# Mutating a minibinder against archaeal ribosomal protein uL23

The target is the large ribosomal subunit protein uL23 from Archaea.

Target sequence: MIIFPVTTEKAINQISKNNTLVFQVEKDKTKQDIKKFIEEEYKVKVESVNVLNNFSNKKIAYVKLKKEFSALDLASKLKIL

Starting binder: GELVRRYVEQMRRAIRDMVEDAGRRKGFSEGEKRRHVEELFRRLEGYAERAKGKTDEEIFDVFPDLMYETIDVLN

This is the structural model for those sequences.
Amino acid sequence: MIIFPVTTEKAINQISKNNTLVFQVEKDKTKQDIKKFIEEEYKVKVESVNVLNNFSNKKIAYVKLKKEFSALDLASKLKIL
Amino acid sequence: GELVRRYVEQMRRAIRDMVEDAGRRKGFSEGEKRRHVEELFRRLEGYAERAKGKTDEEIFDVFPDLMYETIDVLN
């Protein structure tokens, strides 16, 4: 699965504010596809995934980790921070 | 235009799903869920009104904020 971190200021603020990472994902991927991939790839547990197509017709995923896992630590591993 | 309409439809669906999910985690009553949906729909309608007469590129910045607001409200 191909994912790209969204690194705008507002997306980055979500990491510390809500334990949430923001990704652009492939259009054909479901919330469950994204959850499974993130959990398996990064060895974390996901509390929720919410998706929305933006005005450039790209699918954006908002991935909240369970509180036992740190989005900040994951962002560091992904070189977002 | 059509992009605003499509976004509003997506966002209404997302708000309902997110409020239901948050309600399961936090134990919202049906009244609490309704209040969250109503407030977030009101904000969505306000954003849609402000998008009138704007280009597609101009409205992009208006609507992404609401998803972040929804996440903030429900966490």

All structures here are computed, so every effect on binding is a prediction rather than a measurement.

Trial 1. The starting binder, our first reference, receives Ala14Val/Phe60Ser. Ala14 in helix 1 has no stable target contact, while Phe60 in helix 3 rests against target Phe55. The predicted effect is positive, and this variant becomes the reference. Val14 only grazes target Val51 and Leu52, and Ser60 only grazes Phe55. Such light contacts do not explain the gain, and neither mutation can take sole credit.

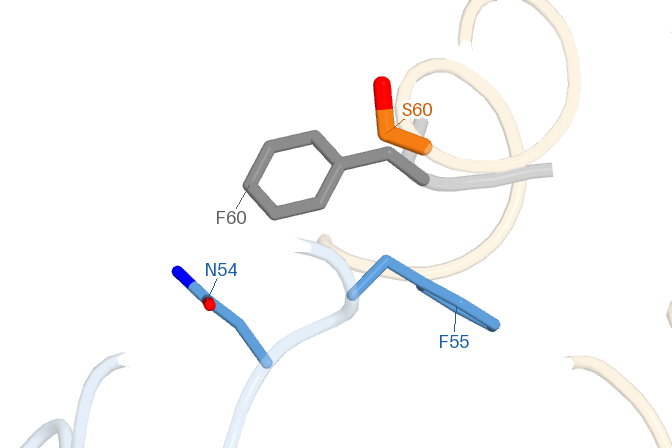
Phe60Ser beside target Asn54 and Phe55, with the old side chain gray, the new one orange and target residues blue. Here and below, any dashes link polar atoms that lie close in one sampled model; only those that persist from model to model count as bonds in the text.

Trial 2. Pro64Asp/Ile71Met changes helix 3, where Pro64 has no lasting partner and Ile71 lies against target Asn18 and Tyr62. The pair has a positive predicted effect and is carried forward. Asp64 hydrogen-bonds to target Tyr62, and Met71 meets target Gln14 and Tyr62. The new bond, a more flexible side chain or the removal of a proline from a helix could each contribute.

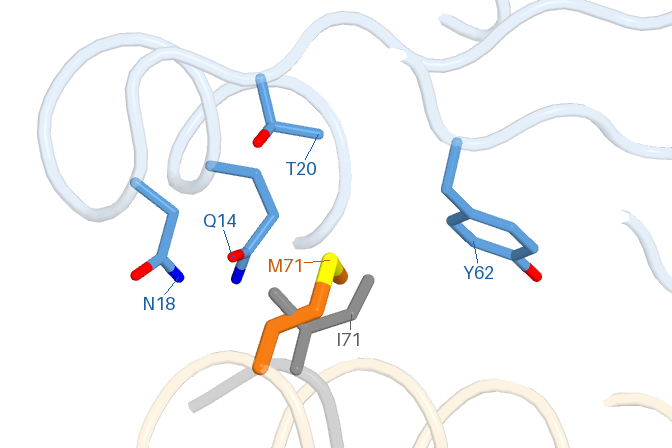
Ile71Met among target Gln14, Asn18, Thr20 and Tyr62.

Trial 3. Met18Glu/Tyr68Phe replaces a helix 1 methionine touching target Asn50 and a helix 3 tyrosine touching target Lys10, Ala11, Gln14 and Tyr62. The predicted effect is neutral, so the reference stays. Glu18 hydrogen-bonds to target Asn50, while Phe68 keeps most of the tyrosine's partners, trading Ala11 for Val22. The ring probably matters more here than its hydroxyl.

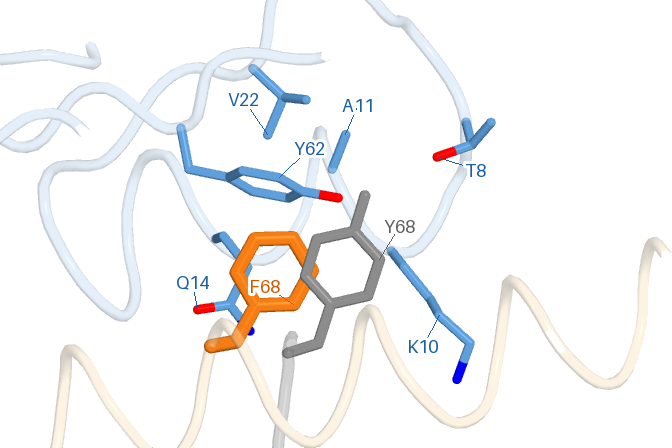
Tyr68Phe with target Lys10, Ala11, Gln14, Val22 and Tyr62.

Trial 4. Asp17Ser/Asp72Asn removes two negative charges. Asp17 forms a salt bridge with target Lys31, while Asp72 forms one with target Lys17 and hydrogen-bonds to Asn18. Predicted binding is essentially unchanged, and neither mutation is kept. Ser17 hydrogen-bonds to target Lys31 and Asn72 to target Asn18, suggesting that neutral polar groups can stand in for these charges.

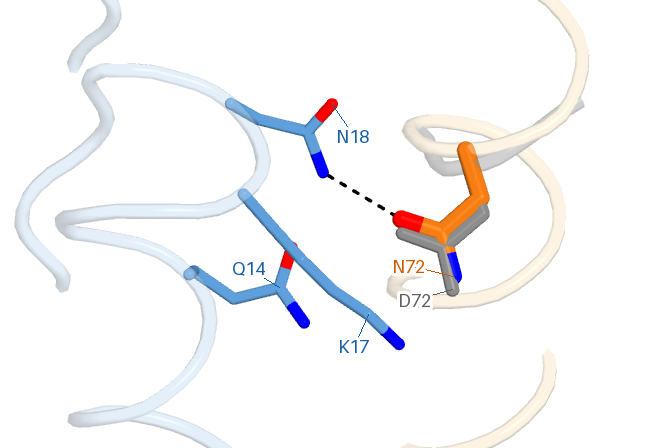
Asp72Asn near target Gln14, Lys17 and Asn18.

Trial 5. Met18Glu/Gly31Glu alters the methionine beside target Asn50 and a helix 2 glycine with no regular target contact. The predicted effect is strongly negative. Glu18 again hydrogen-bonds to target Asn50, and Glu31 finds no partner, so the contacts explain little. Since Glu18 is tolerated in trial 3, Glu31 may disturb the binder itself, although Phe68 could be masking a cost in that earlier pair.

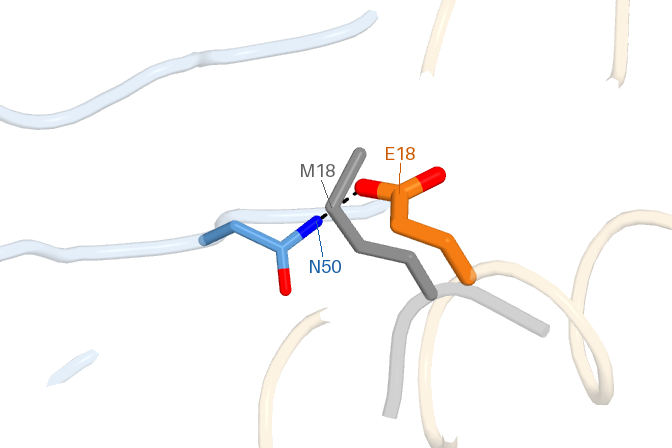
Met18Glu next to target Asn50.

Trial 6. Next comes Gln10Val/Met67Trp. Gln10 in helix 1 lies against target Leu52 and Asn53 and hydrogen-bonds to the Asn53 backbone, while Met67 in helix 3 touches target Tyr62. The result is a large negative predicted effect. The binder can no longer be placed reliably on the target, so its contacts are unknown. Valine's side chain cannot hydrogen-bond and tryptophan may be too bulky, making either a plausible cause.

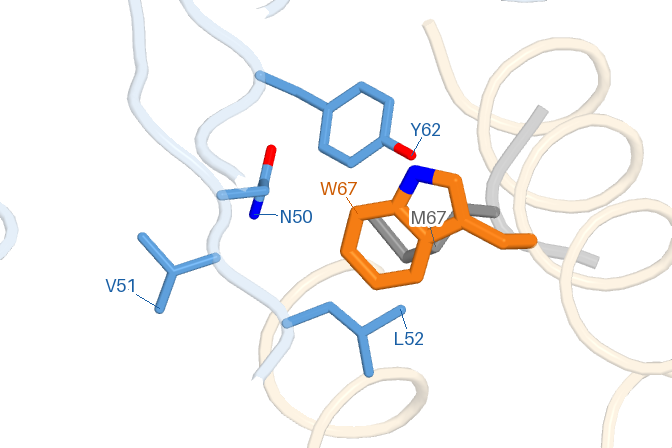
Met67Trp with target Asn50, Val51, Leu52 and Tyr62.

Trial 7. Glu57Asp shortens a helix 3 side chain that leans on target Phe55. The predicted effect is neutral, leaving the reference in place. Asp57 loses the contact, while binder Arg6 and Tyr7 now pack against that ring. Position 57 appears dispensable for covering target Phe55, perhaps because other residues can take over.

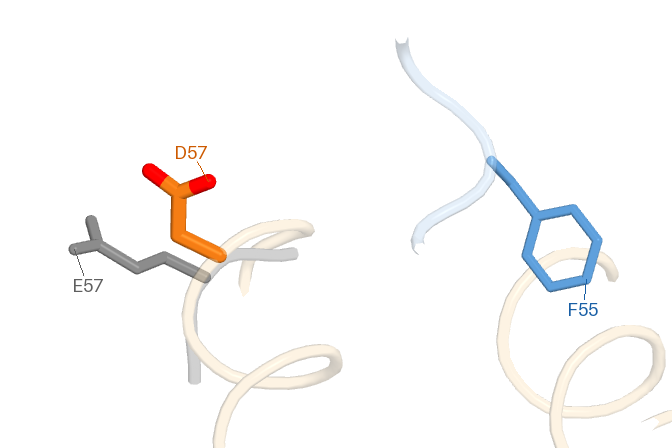
Glu57Asp beside target Phe55.

Trial 8. Gln10Arg/Glu57Asp combines that shortening near target Phe55 with a change to the glutamine that contacts target Leu52 and Asn53. Here the predicted effect is strongly negative. Arg10 keeps the bond to the target's Asn53 backbone and touches Leu52 and Phe55, but binder Asp17 loses its salt bridge. Because Glu57Asp alone is neutral, arginine is the likely cause, possibly shifting the binder through its length and charge.

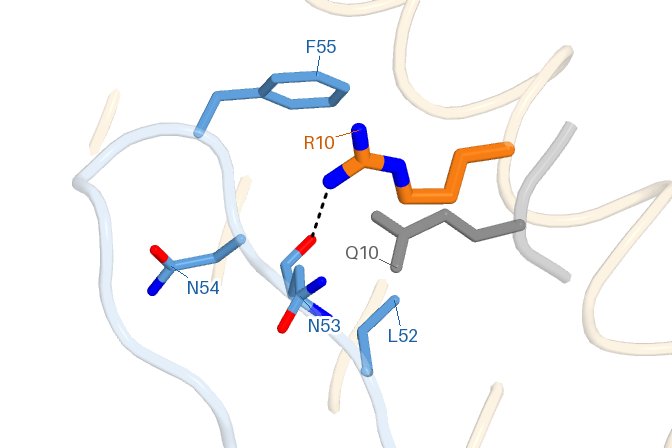
Gln10Arg alongside target Leu52, Asn53, Asn54 and Phe55.

Trial 9. Met67Asn/Asp72Asn puts two amides on helix 3, where Met67 touches target Tyr62 and Asp72 engages target Lys17 and Asn18. The prediction hardly moves, and the reference stands. Asn67 rests on target Leu52, while Asn72 hydrogen-bonds to target Gln14 and Asn18. Neither the methionine nor the salt bridge seems essential.

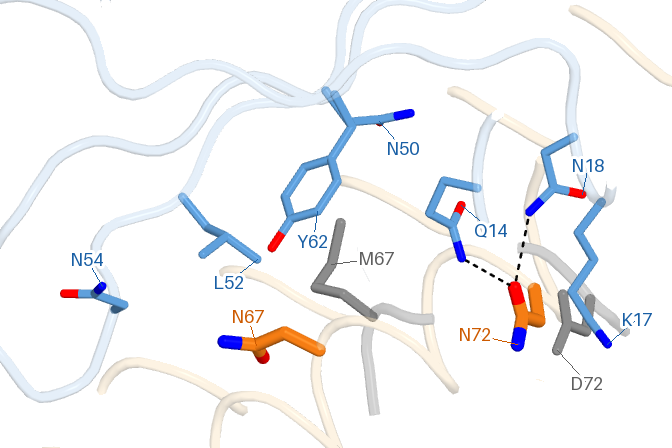
Met67Asn and Asp72Asn with target Gln14, Lys17, Asn18, Leu52 and Tyr62.

Trial 10. Ser60Phe restores the starting residue at a position where serine now touches target Phe55. Its predicted effect is positive, making this the new reference. Unlike in the starting binder, the ring lies against target Leu52, Asn53, Asn54, Lys58 and Ile60, and binder Gln10 gains another hydrogen bond to Asn53. This single mutation earns the credit, probably by burying nonpolar surface that serine cannot reach.

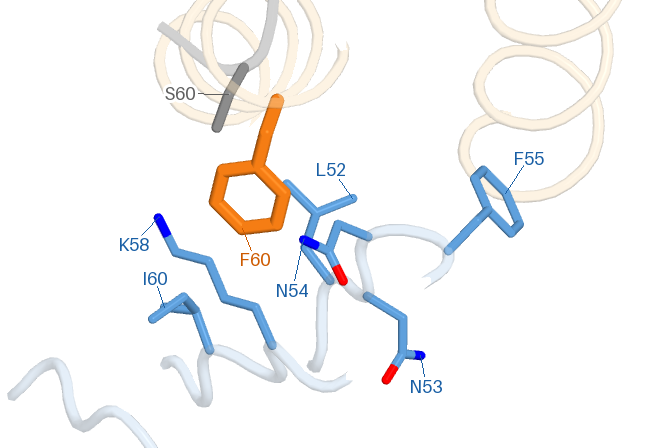
Ser60Phe among target Leu52, Asn53, Asn54, Phe55, Lys58 and Ile60.

Trial 11. Gln10Glu/Asp21Glu alters helix 1, where Gln10 hydrogen-bonds twice to target Asn53 and Asp21 touches target Ser48. The predicted effect is negative. Glu10 keeps one bond to target Asn53 but loses the one to its backbone, perhaps because a carboxylate cannot donate a hydrogen bond as an amide can. Glu21 also comes close to target Glu47, so repulsion may add to the cost.

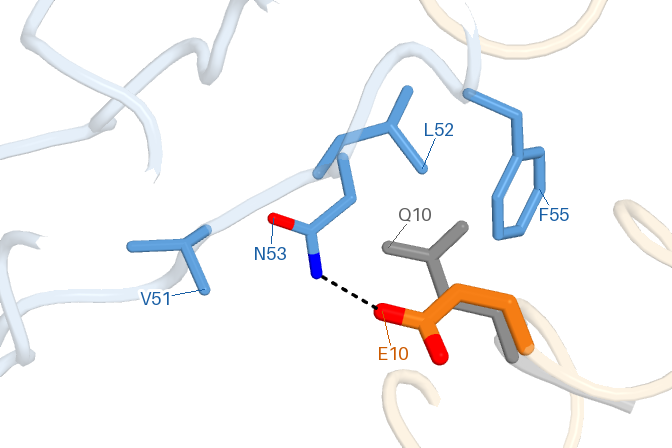
Gln10Glu near target Val51, Leu52, Asn53 and Phe55.

Trial 12. Met11Phe/Asp56Ala changes two lightly engaged residues: Met11 brushes target Leu52, and Asp56 brushes target Asn54 and Phe55. Together they have a negative predicted effect. Phe11 settles against target Leu52 and Ala56 has no stable partner, while binder Gln10 loses one hydrogen bond and Asp21 leaves target Ser48. The rigid ring may displace helix 1, though losing the aspartate could also matter.

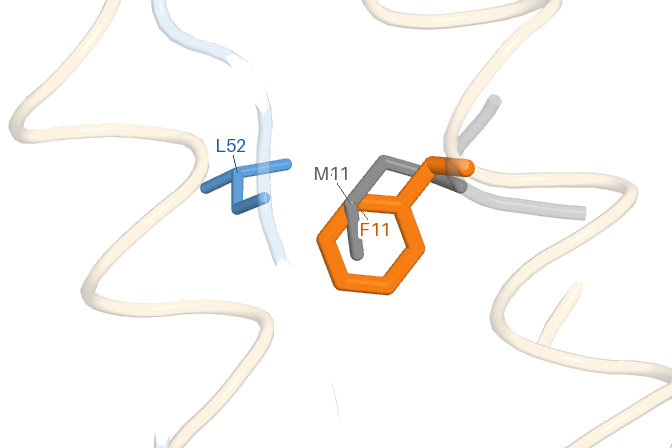
Met11Phe beside target Leu52.

Trial 13. Met11Arg/Tyr68Lys introduces two positive charges. Met11 skims target Leu52, and Tyr68 covers target Lys10, Ala11, Gln14 and Tyr62. The effect on predicted binding is strongly negative. No trustworthy arrangement of the complex emerges, so any explanation is tentative. Lys68 would replace aromatic packing with a like charge near target Lys10, and Arg11 would bring a charge toward nonpolar target Leu52.

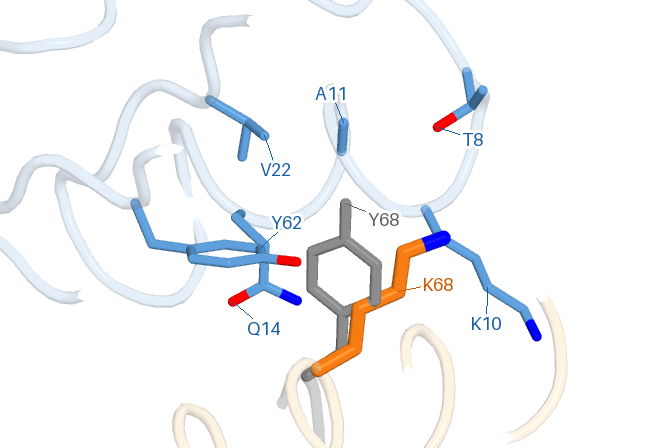
Tyr68Lys overlaid on the reference's pose, with target Lys10, Ala11, Gln14 and Tyr62.

Trial 14. Arg6Phe/Asp64Pro replaces a helix 1 arginine resting on target Phe55 and the aspartate bonded to target Tyr62. The predicted effect comes out negative. Phe6 contacts target Asn53, Asn54 and Phe55, and Pro64 touches target Leu52, but the bond to Tyr62 and the salt bridge from binder Asp17 disappear. Proline may distort helix 3, although its effect cannot be separated from that of Phe6.

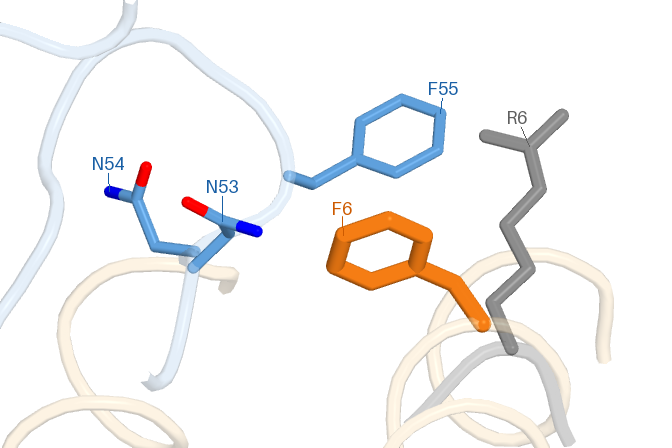
Arg6Phe with target Asn53, Asn54 and Phe55.

Trial 15. Gln10Ser/Asp65Glu shortens the residue bonded to target Asn53 and lengthens the helix 3 residue paired with target Lys10. This gives a negative predicted effect. Glu65 preserves the salt bridge, whereas Ser10 loses both hydrogen bonds and merely grazes target Phe55. Serine's short reach is the likelier explanation, though neither mutation is tested alone.

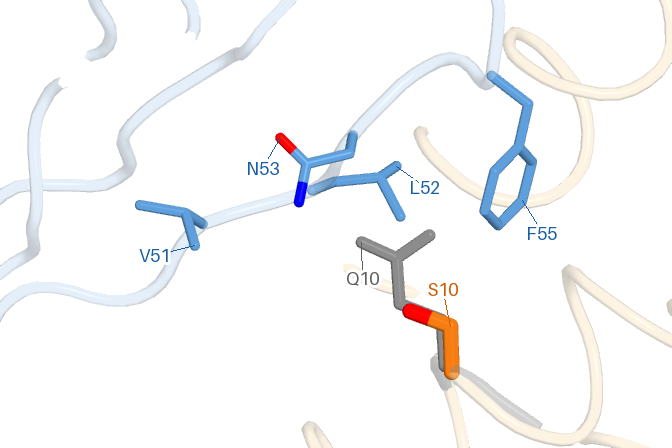
Gln10Ser alongside target Val51, Leu52, Asn53 and Phe55.

Trial 16. Met11Leu/Phe60Leu swaps out the methionine that skims target Leu52 and the ring spanning target Leu52, Asn53, Asn54, Lys58 and Ile60. The predicted effect is negative. Leu11 remains a marginal contact, and Leu60 reaches only target Leu52 and Asn54. Together with trial 10, this suggests that the patch favors a broad ring over a smaller side chain, even a hydrophobic one.

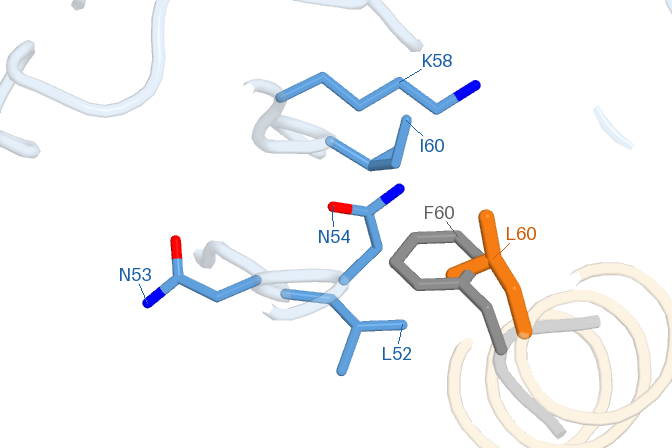
Phe60Leu among target Leu52, Asn53, Asn54, Lys58 and Ile60.

Trial 17. In Arg25Asp/Asp64Ile, the outgoing arginine lies against target Glu47 and the similarly charged Lys64, while binder Asp64 hydrogen-bonds to target Tyr62. The net predicted effect is neutral, and the pair is not adopted. Asp25 forms a salt bridge with target Lys64 but sits near Glu47, apparently exchanging one repulsion for another. Ile64 only brushes target Leu52 and Tyr62, so the lost hydrogen bond is either minor or compensated.

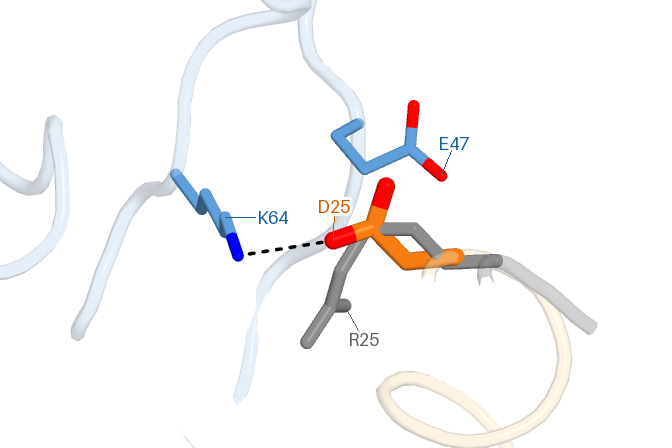
Arg25Asp near target Glu47 and Lys64.

Trial 18. Asp56Glu/Met71Ile changes an aspartate lightly touching target Asn54 and Phe55 and a methionine resting on target Gln14 and Tyr62. Predicted binding stays about level, and the reference is retained. Glu56 has no lasting partner, while Ile71 returns to target Asn18 and Tyr62. Either hydrophobic residue seems adequate at position 71, hinting that Pro64Asp matters more in trial 2.

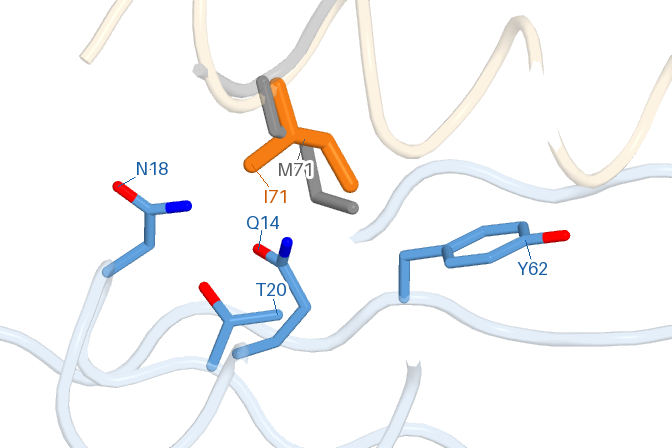
Met71Ile with target Gln14, Asn18, Thr20 and Tyr62.

Trial 19. Gln10Tyr/Met18Leu replaces the glutamine bonded to target Asn53 and the methionine against target Asn50. Their combined predicted effect is negative. Yet Tyr10 keeps both hydrogen bonds and adds contact with target Leu52, and Leu18 still touches target Asn50. The contacts do not account for the loss, and either mutation could be responsible.

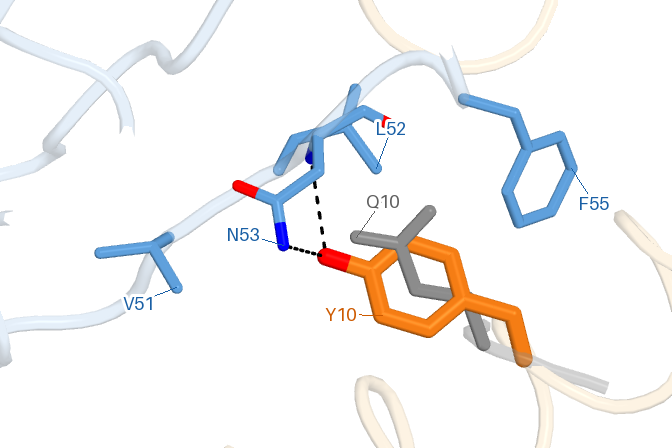
Gln10Tyr beside target Val51, Leu52, Asn53 and Phe55.

The best design overall is the reference from trial 10. It carries Ala14Val/Pro64Asp/Ile71Met, with Phe60 restored. Its interface is modeled with confidence, and the predicted effect relative to the start is strongly positive.

Final binder: GELVRRYVEQMRRVIRDMVEDAGRRKGFSEGEKRRHVEELFRRLEGYAERAKGKTDEEIFDVFDDLMYETMDVLN

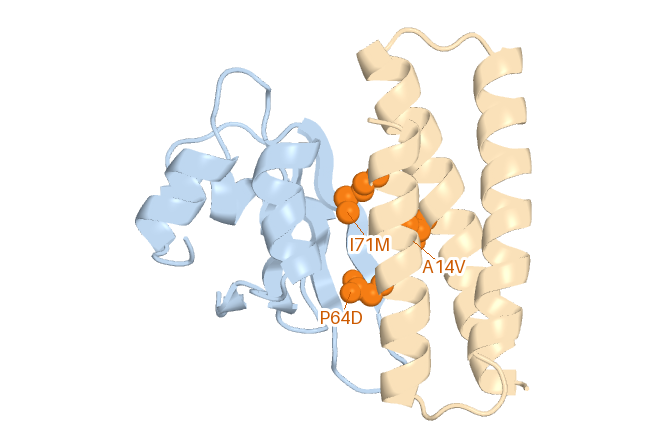
The whole final complex, with the target pale blue, the binder pale orange and side chains that differ from the start as orange spheres.

The predictions favor a binder that engages two areas of uL23 with helices 1 and 3. At the first, around target Leu52 to Phe55, they favor phenylalanine at binder position 60, reaching across to target Lys58 and Ile60, and glutamine at position 10, hydrogen-bonded to target Asn53. Every replacement of that glutamine fares worse, though each comes with a second mutation. Binder Leu3, Arg6 and Tyr7 cover target Phe55, while the contribution of Val14 remains unresolved.

At the second area, around target Tyr62 and the helix bearing Lys10 and Gln14, the predictions favor an aromatic ring at binder position 68, methionine or isoleucine at 71, and probably a residue other than proline at 64, such as aspartate. An acidic side chain at 65 pairs with target Lys10, while positions 17 and 72 appear to accept either acidic or neutral polar groups.

Mostly on the evidence of paired mutations, the predictions argue against smaller side chains at binder position 60, a ring or positive charge at 11, tryptophan at 67, lysine at 68, and glutamate at 21 or 31. They also show that extra contacts alone do not ensure better predicted binding, so judge each mutation by what happens across the whole interface.